Engineer: The target is a putative lipoprotein from Sporocytophaga, possibly just one domain of it: MACSKPEKKELSISDFETKIKSDMDYYSMVETFGKPSKDIGRGIHIYVYELKDSTKMLVGFTDKVLYAKQINRKEEIVKDLLVGN

The starting design is a 92-residue minibinder: SSKNKLYEFIFTLYNAPNLPKSVLDYVAKQYKKETGLSDEELKKVVEAFKSGKITITAKEFKELQKKVDKVDPKEAWKIVKEFVLKKLKELQ

Predicted starting complex, target first:
Amino acid sequence: MACSKPEKKELSISDFETKIKSDMDYYSMVETFGKPSKDIGRGIHIYVYELKDSTKMLVGFTDKVLYAKQINRKEEIVKDLLVGN
Amino acid sequence: SSKNKLYEFIFTLYNAPNLPKSVLDYVAKQYKKETGLSDEELKKVVEAFKSGKITITAKEFKELQKKVDKVDPKEAWKIVKEFVLKKLKELQ
Repeated sequence: MACSKPEKKELSISDFETKIKSDMDYYSMVETFGKPSKDIGRGIHIYVYELKDSTKMLVGFTDKVLYAKQINRKEEIVKDLLVGN
Repeated sequence: SSKNKLYEFIFTLYNAPNLPKSVLDYVAKQYKKETGLSDEELKKVVEAFKSGKITITAKEFKELQKKVDKVDPKEAWKIVKEFVLKKLKELQ
């Protein structure tokens, strides 16, 4: 058995498509997806998750999930998961 | 909620220098109807906020949030439109 470090979740767009909800709190988000790679927001959180396909998930977050957008390596939006929620 | 779109718009402008321009362009296009701004006005808004020529201070952000929380979504979008147009006028 290797000495364990907490392993970063290996995340795909499908994990977010099936599991992300607009009302998830931080504990639910971390339980489901793991800790985000970083937070680039000010005044609110903009959590960044790195995905297996080298895209990123930007999750807007107040005290609950507000939006979730996938961006590609060119930083273009390729998916918007919570439109109209 | 019905105000989530408005919060996304405000948050995007508040965080504009830290976000890719393509994200700003996407959000501006996504909410054009709600803002009541023209394509030309939104293009100026995105450019000015991304470059930092106009900003929302932390104080302004808190006050804007308080104002929009007190009213229905239609009135909230009017408040946001007026705020943004005032910022554009200050640039001139």

Where do they meet?

Analyst: On target strands and loops, where hydrophobic Ile44, Ile46, Leu66, Tyr67 and Ile77 lie among charged Arg42, Lys69 and Asp80. The binder mainly uses its first two helices. All structures and effects here come from computed predictions, not measurements. Each candidate is compared with its parent, the best design so far.

Engineer: Is Glu8Ser/Leu19Phe likely to gain or lose affinity?

Analyst: Likely to lose a great deal. In the parent, Glu8 on helix 1 rests against target Tyr67 and forms a salt bridge with Lys69, while loop residue Leu19 touches target Ile46. The candidate cannot be placed reliably, and neither mutation can be blamed alone.

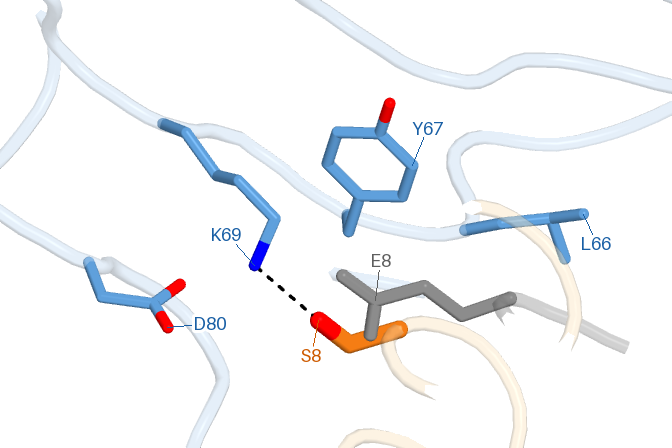
Glu8Ser beside target Leu66, Tyr67, Lys69 and Asp80, with the old side chain gray, the new one orange and target residues blue. The close-ups each come from a single predicted structure, whose polar contacts are dashed; the text goes by what most predictions agree on, which may be fewer bonds.

Engineer: How does Phe11His fare against the parent?

Analyst: It is predicted to fare better, and becomes the parent. Both rings, on helix 1, lie against target Ile44, Thr62 and Leu66, so the contacts don't explain the gain. A more polar ring may suit this spot.

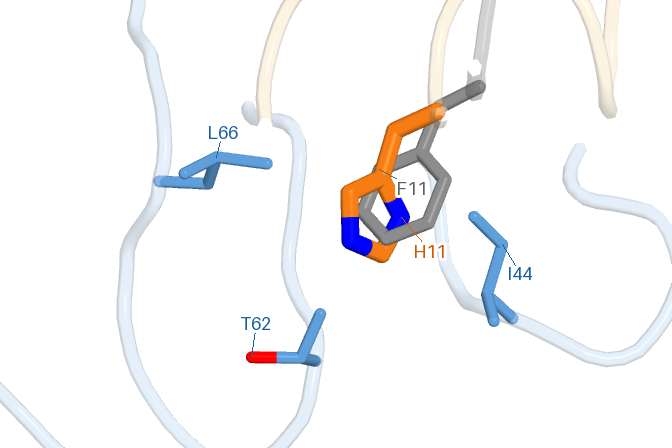
Phe11His with target Ile44, Thr62 and Leu66.

Engineer: Would Glu8Asp tighten or loosen the grip?

Analyst: Loosen it greatly, by prediction, leaving no dependable pose. Aspartate keeps the charge but is shorter, so here it may struggle to reach target Lys69 while avoiding the negative Asp80 nearby.

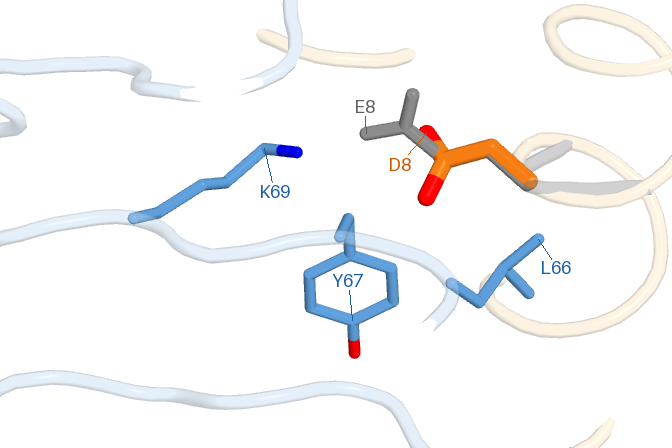
Glu8Asp laid onto the parent's pose, with target Leu66, Tyr67 and Lys69.

Engineer: Is the effect of Tyr7Lys/Asn18Tyr/Val23Met/Ile56Val on affinity positive, negative or null?

Analyst: Negative, as computed. Binder position 18 trades a hydrogen bond to target Ile40's backbone for packing against Arg42. On helix 2, Met23 keeps target Ile77 and adds Tyr67 and Lys69, but binder Tyr26 loses Lys69. Positions 7 and 56 keep their partners. The added packing apparently doesn't cover the losses, though no single cause is isolated.

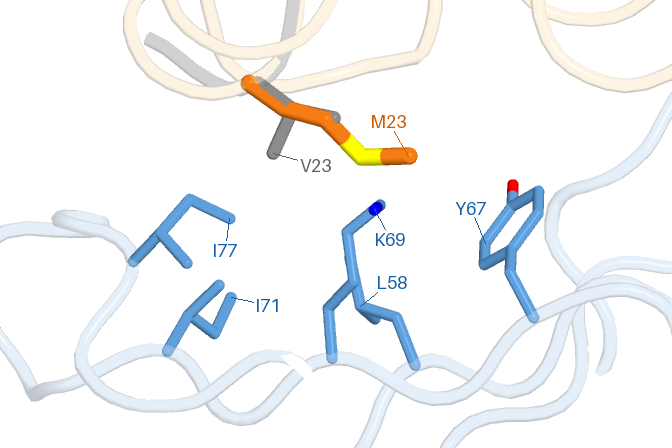
Val23Met among target Leu58, Tyr67, Lys69, Ile71 and Ile77.

Engineer: Should Glu8Arg/Asn15Ile/Gln30Tyr/Phe61Met gain or lose affinity?

Analyst: It is expected to lose heavily, and its placement is uncertain. Arg8 would put a positive charge near target Lys69, and Ile15's side chain cannot reproduce Asn15's hydrogen bond to target Arg42's backbone. The parent's Gln30 only grazes the target, while its Phe61 touches target Ile44. Any of these mutations could contribute.

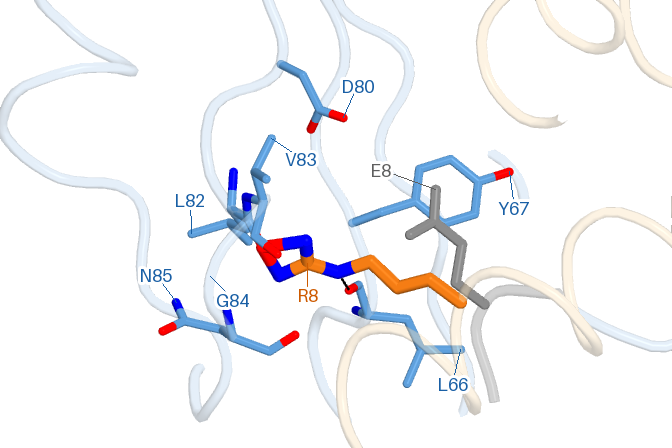
Glu8Arg with target Leu66, Tyr67, Asp80 and Leu82 through Asn85.

Engineer: How does Asn15Lys fare?

Analyst: Far worse, in the prediction. This helix 1 position still bonds to target Arg42's backbone but leaves Gly41. Binder Tyr14 and Ile56 lose contacts with Arg42, and binder Tyr26 with target Lys69, although binder His11 gains packing. A long, positive side chain may sit poorly beside the arginine.

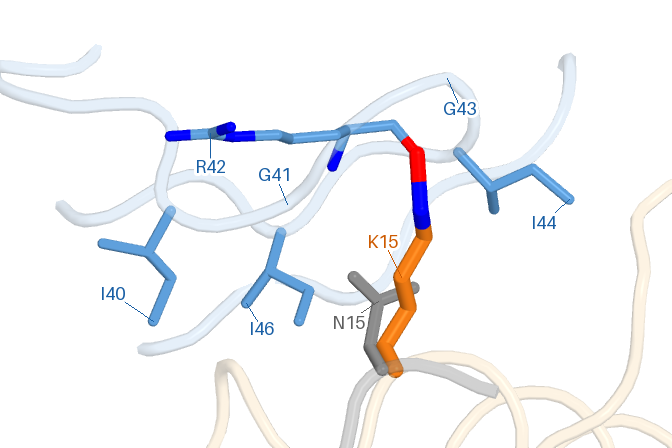
Asn15Lys beside target Ile40 through Ile44, and Ile46.

Engineer: Would Ser22Thr/Val23Ala tighten or loosen the grip?

Analyst: It is predicted to loosen it. On helix 2, Thr22 preserves serine's hydrogen bond to target Glu75's backbone, but Ala23 scarcely reaches target Ile77, where valine packs. Lost hydrophobic contact is a plausible cause, though it isn't isolated.

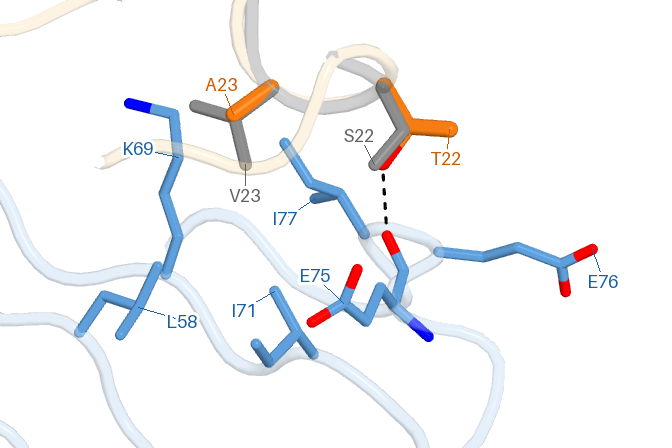
Ser22Thr/Val23Ala with target Leu58, Lys69, Ile71 and Glu75 through Ile77.

Engineer: Is the effect of Asn15Leu positive, negative or null?

Analyst: About null, as modelled, so the parent stays. Leucine keeps the packing against target Gly41, Arg42, Ile44 and Ile46 but gives up the backbone hydrogen bond. Binder His11 gains bonds to target Tyr67 and the His45 backbone, which may compensate.

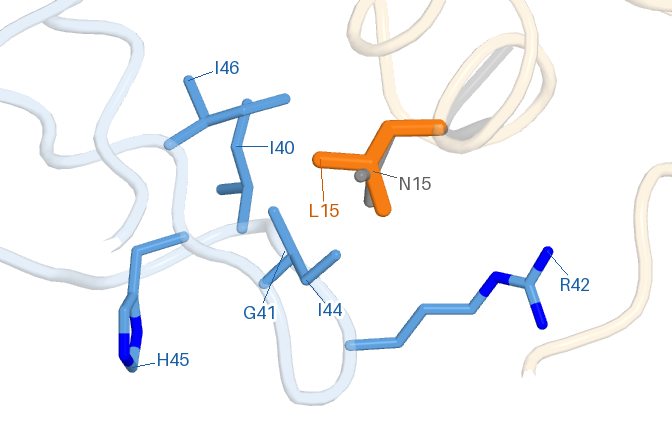
Asn15Leu with target Ile40 through Arg42 and Ile44 through Ile46.

Engineer: Is His11Glu likely to gain or lose affinity?

Analyst: Likely to lose a lot. Glu11 keeps target Ile44 but loses Thr62 and Leu66. A carboxylate probably pays too much to shed its water on this largely hydrophobic patch.

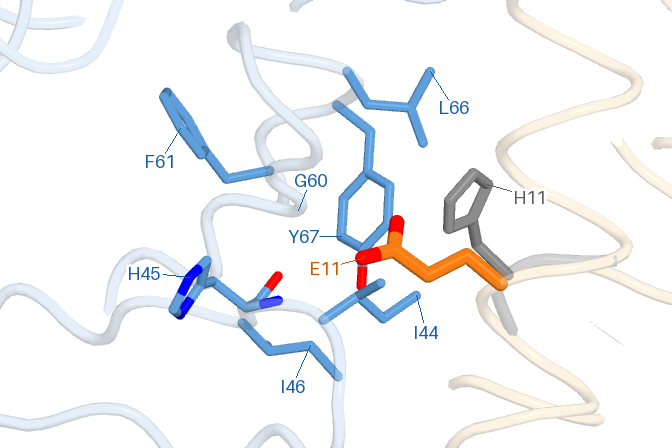
His11Glu among target Ile44, His45, Ile46, Gly60, Phe61, Leu66 and Tyr67.

Engineer: How does Glu8Tyr/Val23Ala compare with the parent?

Analyst: It is predicted to fare much worse. Tyr8 still lies against target Tyr67, but the salt bridge to Lys69 becomes a hydrogen bond. Ala23 merely brushes target Lys69 and Ile77. Lost charge pairing and thinner packing may both matter.

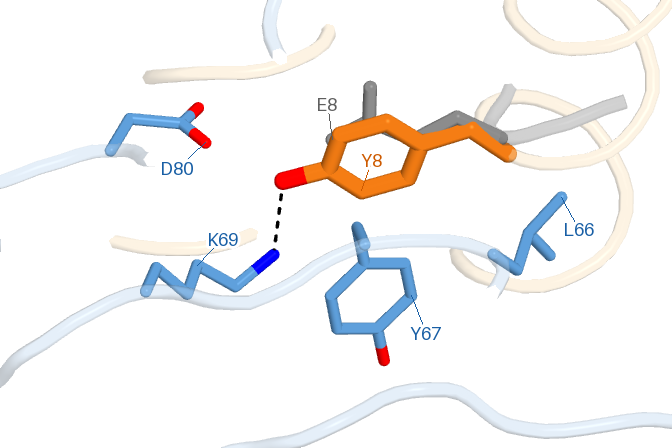
Glu8Tyr with target Leu66, Tyr67, Lys69 and Asp80.

Engineer: Would His11Asn/Asn18Ser tighten or loosen the grip?

Analyst: Tighten it, by prediction, and this becomes the parent. Asn11 keeps target Ile44 and Leu66 and bonds to target Phe61's backbone, while binder Tyr7 takes over the contact with target Thr62. Ser18 lacks asparagine's bond to target Ile40's backbone. The gains may outweigh that loss.

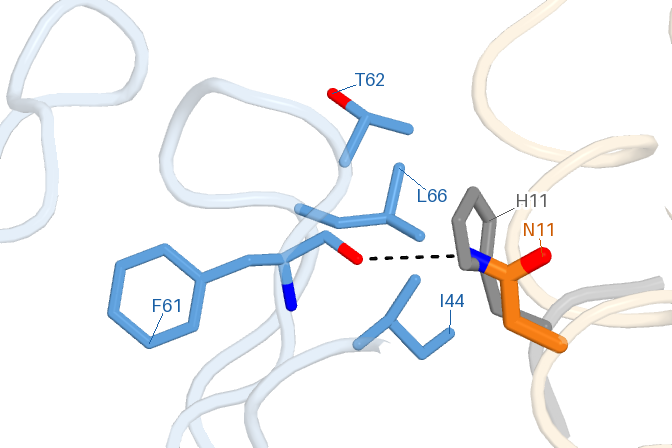
His11Asn with target Ile44, Phe61, Thr62 and Leu66.

Engineer: Is the effect of Asn11His, keeping Ser18, positive, negative or null?

Analyst: Strongly negative, as computed. Histidine adds target Ile46 and bonds to the backbone of target His45 instead of Phe61. Binder Tyr7 loses target Thr62, and binder Tyr14 its backbone bond to target Arg42. Asparagine seems to fit these surroundings better.

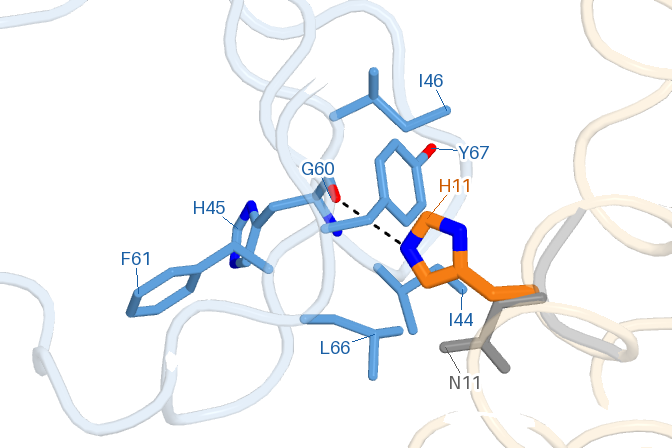
Asn11His among target Ile44, His45, Ile46, Gly60, Phe61, Leu66 and Tyr67.

Engineer: Should Asn11His/Leu85Glu gain or lose affinity?

Analyst: It is expected to lose some. His11 retains only target Ile44, and binder Tyr7, Glu8 and Tyr14 all lose packing. Position 85, on helix 5, has no lasting target contact either way, so contacts leave its role unexplained.

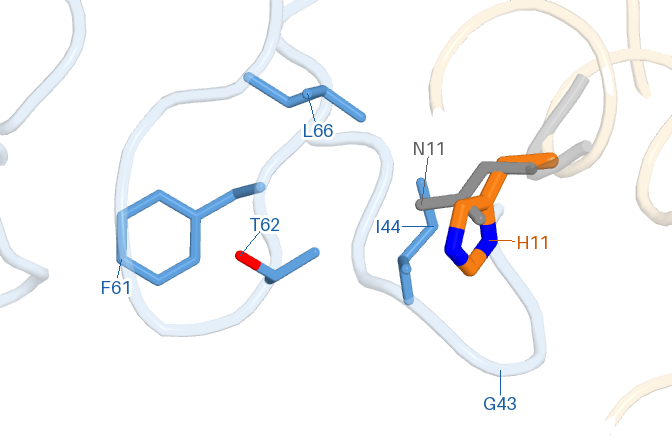
Asn11His with target Gly43, Ile44, Phe61, Thr62 and Leu66.

Engineer: How does Ala58Glu fare?

Analyst: Worse, in the prediction. Ala58 on helix 4 grazes target Arg42, yet glutamate forms no salt bridge there. Binder Asn11 loses its bond to the target backbone, and binder Tyr7 and Glu8 lose packing, suggesting an indirect disturbance of helix 1.

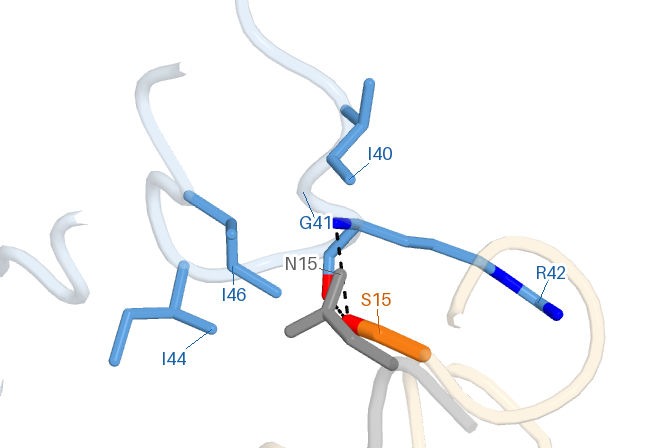
Asn15Ser with target Ile40, Gly41, Arg42, Ile44 and Ile46.

Engineer: That skips the candidate before Ala58Glu, made from the same parent. Would Glu8Tyr/Asn15Ser tighten or loosen the grip?

Analyst: Loosen it greatly, by prediction, with no trustworthy pose. Tyrosine cannot form the salt bridge to target Lys69, and serine may be too short to replace Asn15 against target Gly41, Arg42 and Ile46. Neither this candidate nor Ala58Glu is carried forward.

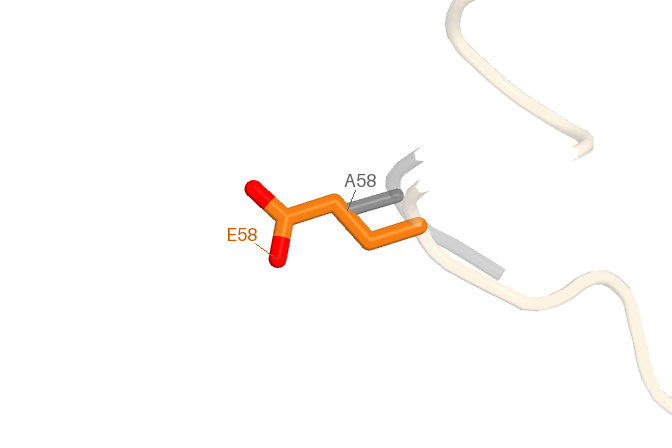
Ala58Glu, with no target residue close enough to be drawn.

Engineer: Is the effect of Glu8Asp/Asn11His/Tyr14Ala/Gln30Lys positive, negative or null?

Analyst: Positive, as predicted, and it becomes the parent. The pose shifts. Where Gln30 hardly touches, Lys30 forms a salt bridge with target Asp80 and bonds to Val83's backbone. Asp8 keeps the bridge to target Lys69 and trades Leu66 for Val83, though it sits near Asp80. His11 nestles among target Ile44, Ile46, Gly60, Leu66 and Tyr67, bonding to Tyr67 and the backbones of target His45 and Phe61. Ala14 largely gives up target Arg42 and Ile44, and binder Asn4 and Tyr7 leave target Leu66. Glu8Asp and Asn11His each lose alone, so the shifted pose may be what accommodates them, but no single mutation earns the credit.

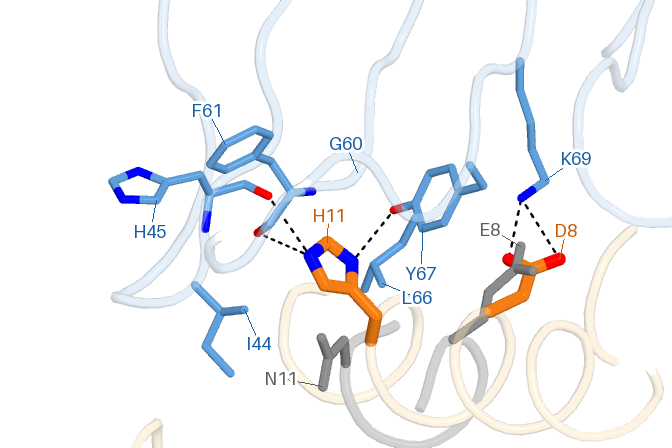
Asn11His and Glu8Asp with target Ile44, His45, Gly60, Phe61, Leu66, Tyr67 and Lys69.

Engineer: Which design is best overall?

Analyst: That one, carrying Glu8Asp/Phe11His/Tyr14Ala/Asn18Ser/Gln30Lys relative to the start. It is predicted to be far better than the starting design, with a confidently modelled interface. Its sequence is: SSKNKLYDFIHTLANAPSLPKSVLDYVAKKYKKETGLSDEELKKVVEAFKSGKITITAKEFKELQKKVDKVDPKEAWKIVKEFVLKKLKELQ

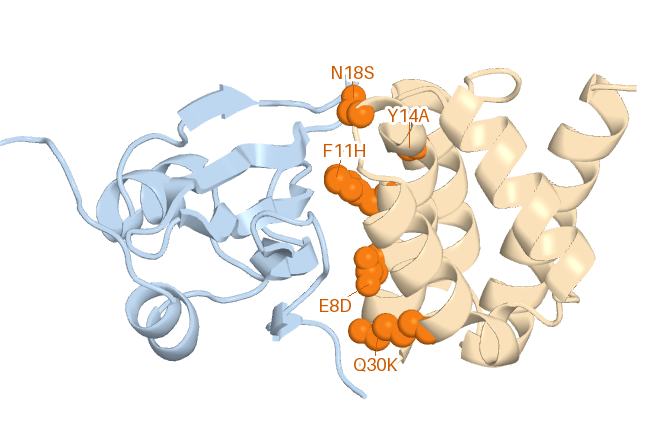
The whole final complex, target pale blue and binder pale orange, with side chains that differ from the start as orange spheres.

Engineer: What does this target want from a binder?

Analyst: On helix 1, the predictions favor an acid at position 8 paired with target Lys69: glutamate, or aspartate in the final combination. At 11 they favor histidine or asparagine, depending on the other mutations, able to pack near target Ile44 and Leu66 and bond to the backbone. At 15, asparagine suits the target's Arg42 loop, and leucine does about as well.

On helix 2, they favor valine at 23 against target Ile77, with Tyr26 and, in the final combination, Lys30 engaging target Asp80.

They disfavor glutamate at 11 or 58, lysine at 15, and the combinations that remove the acid at 8 or shrink 23 to alanine. A mutation that loses alone can still belong in a better combination.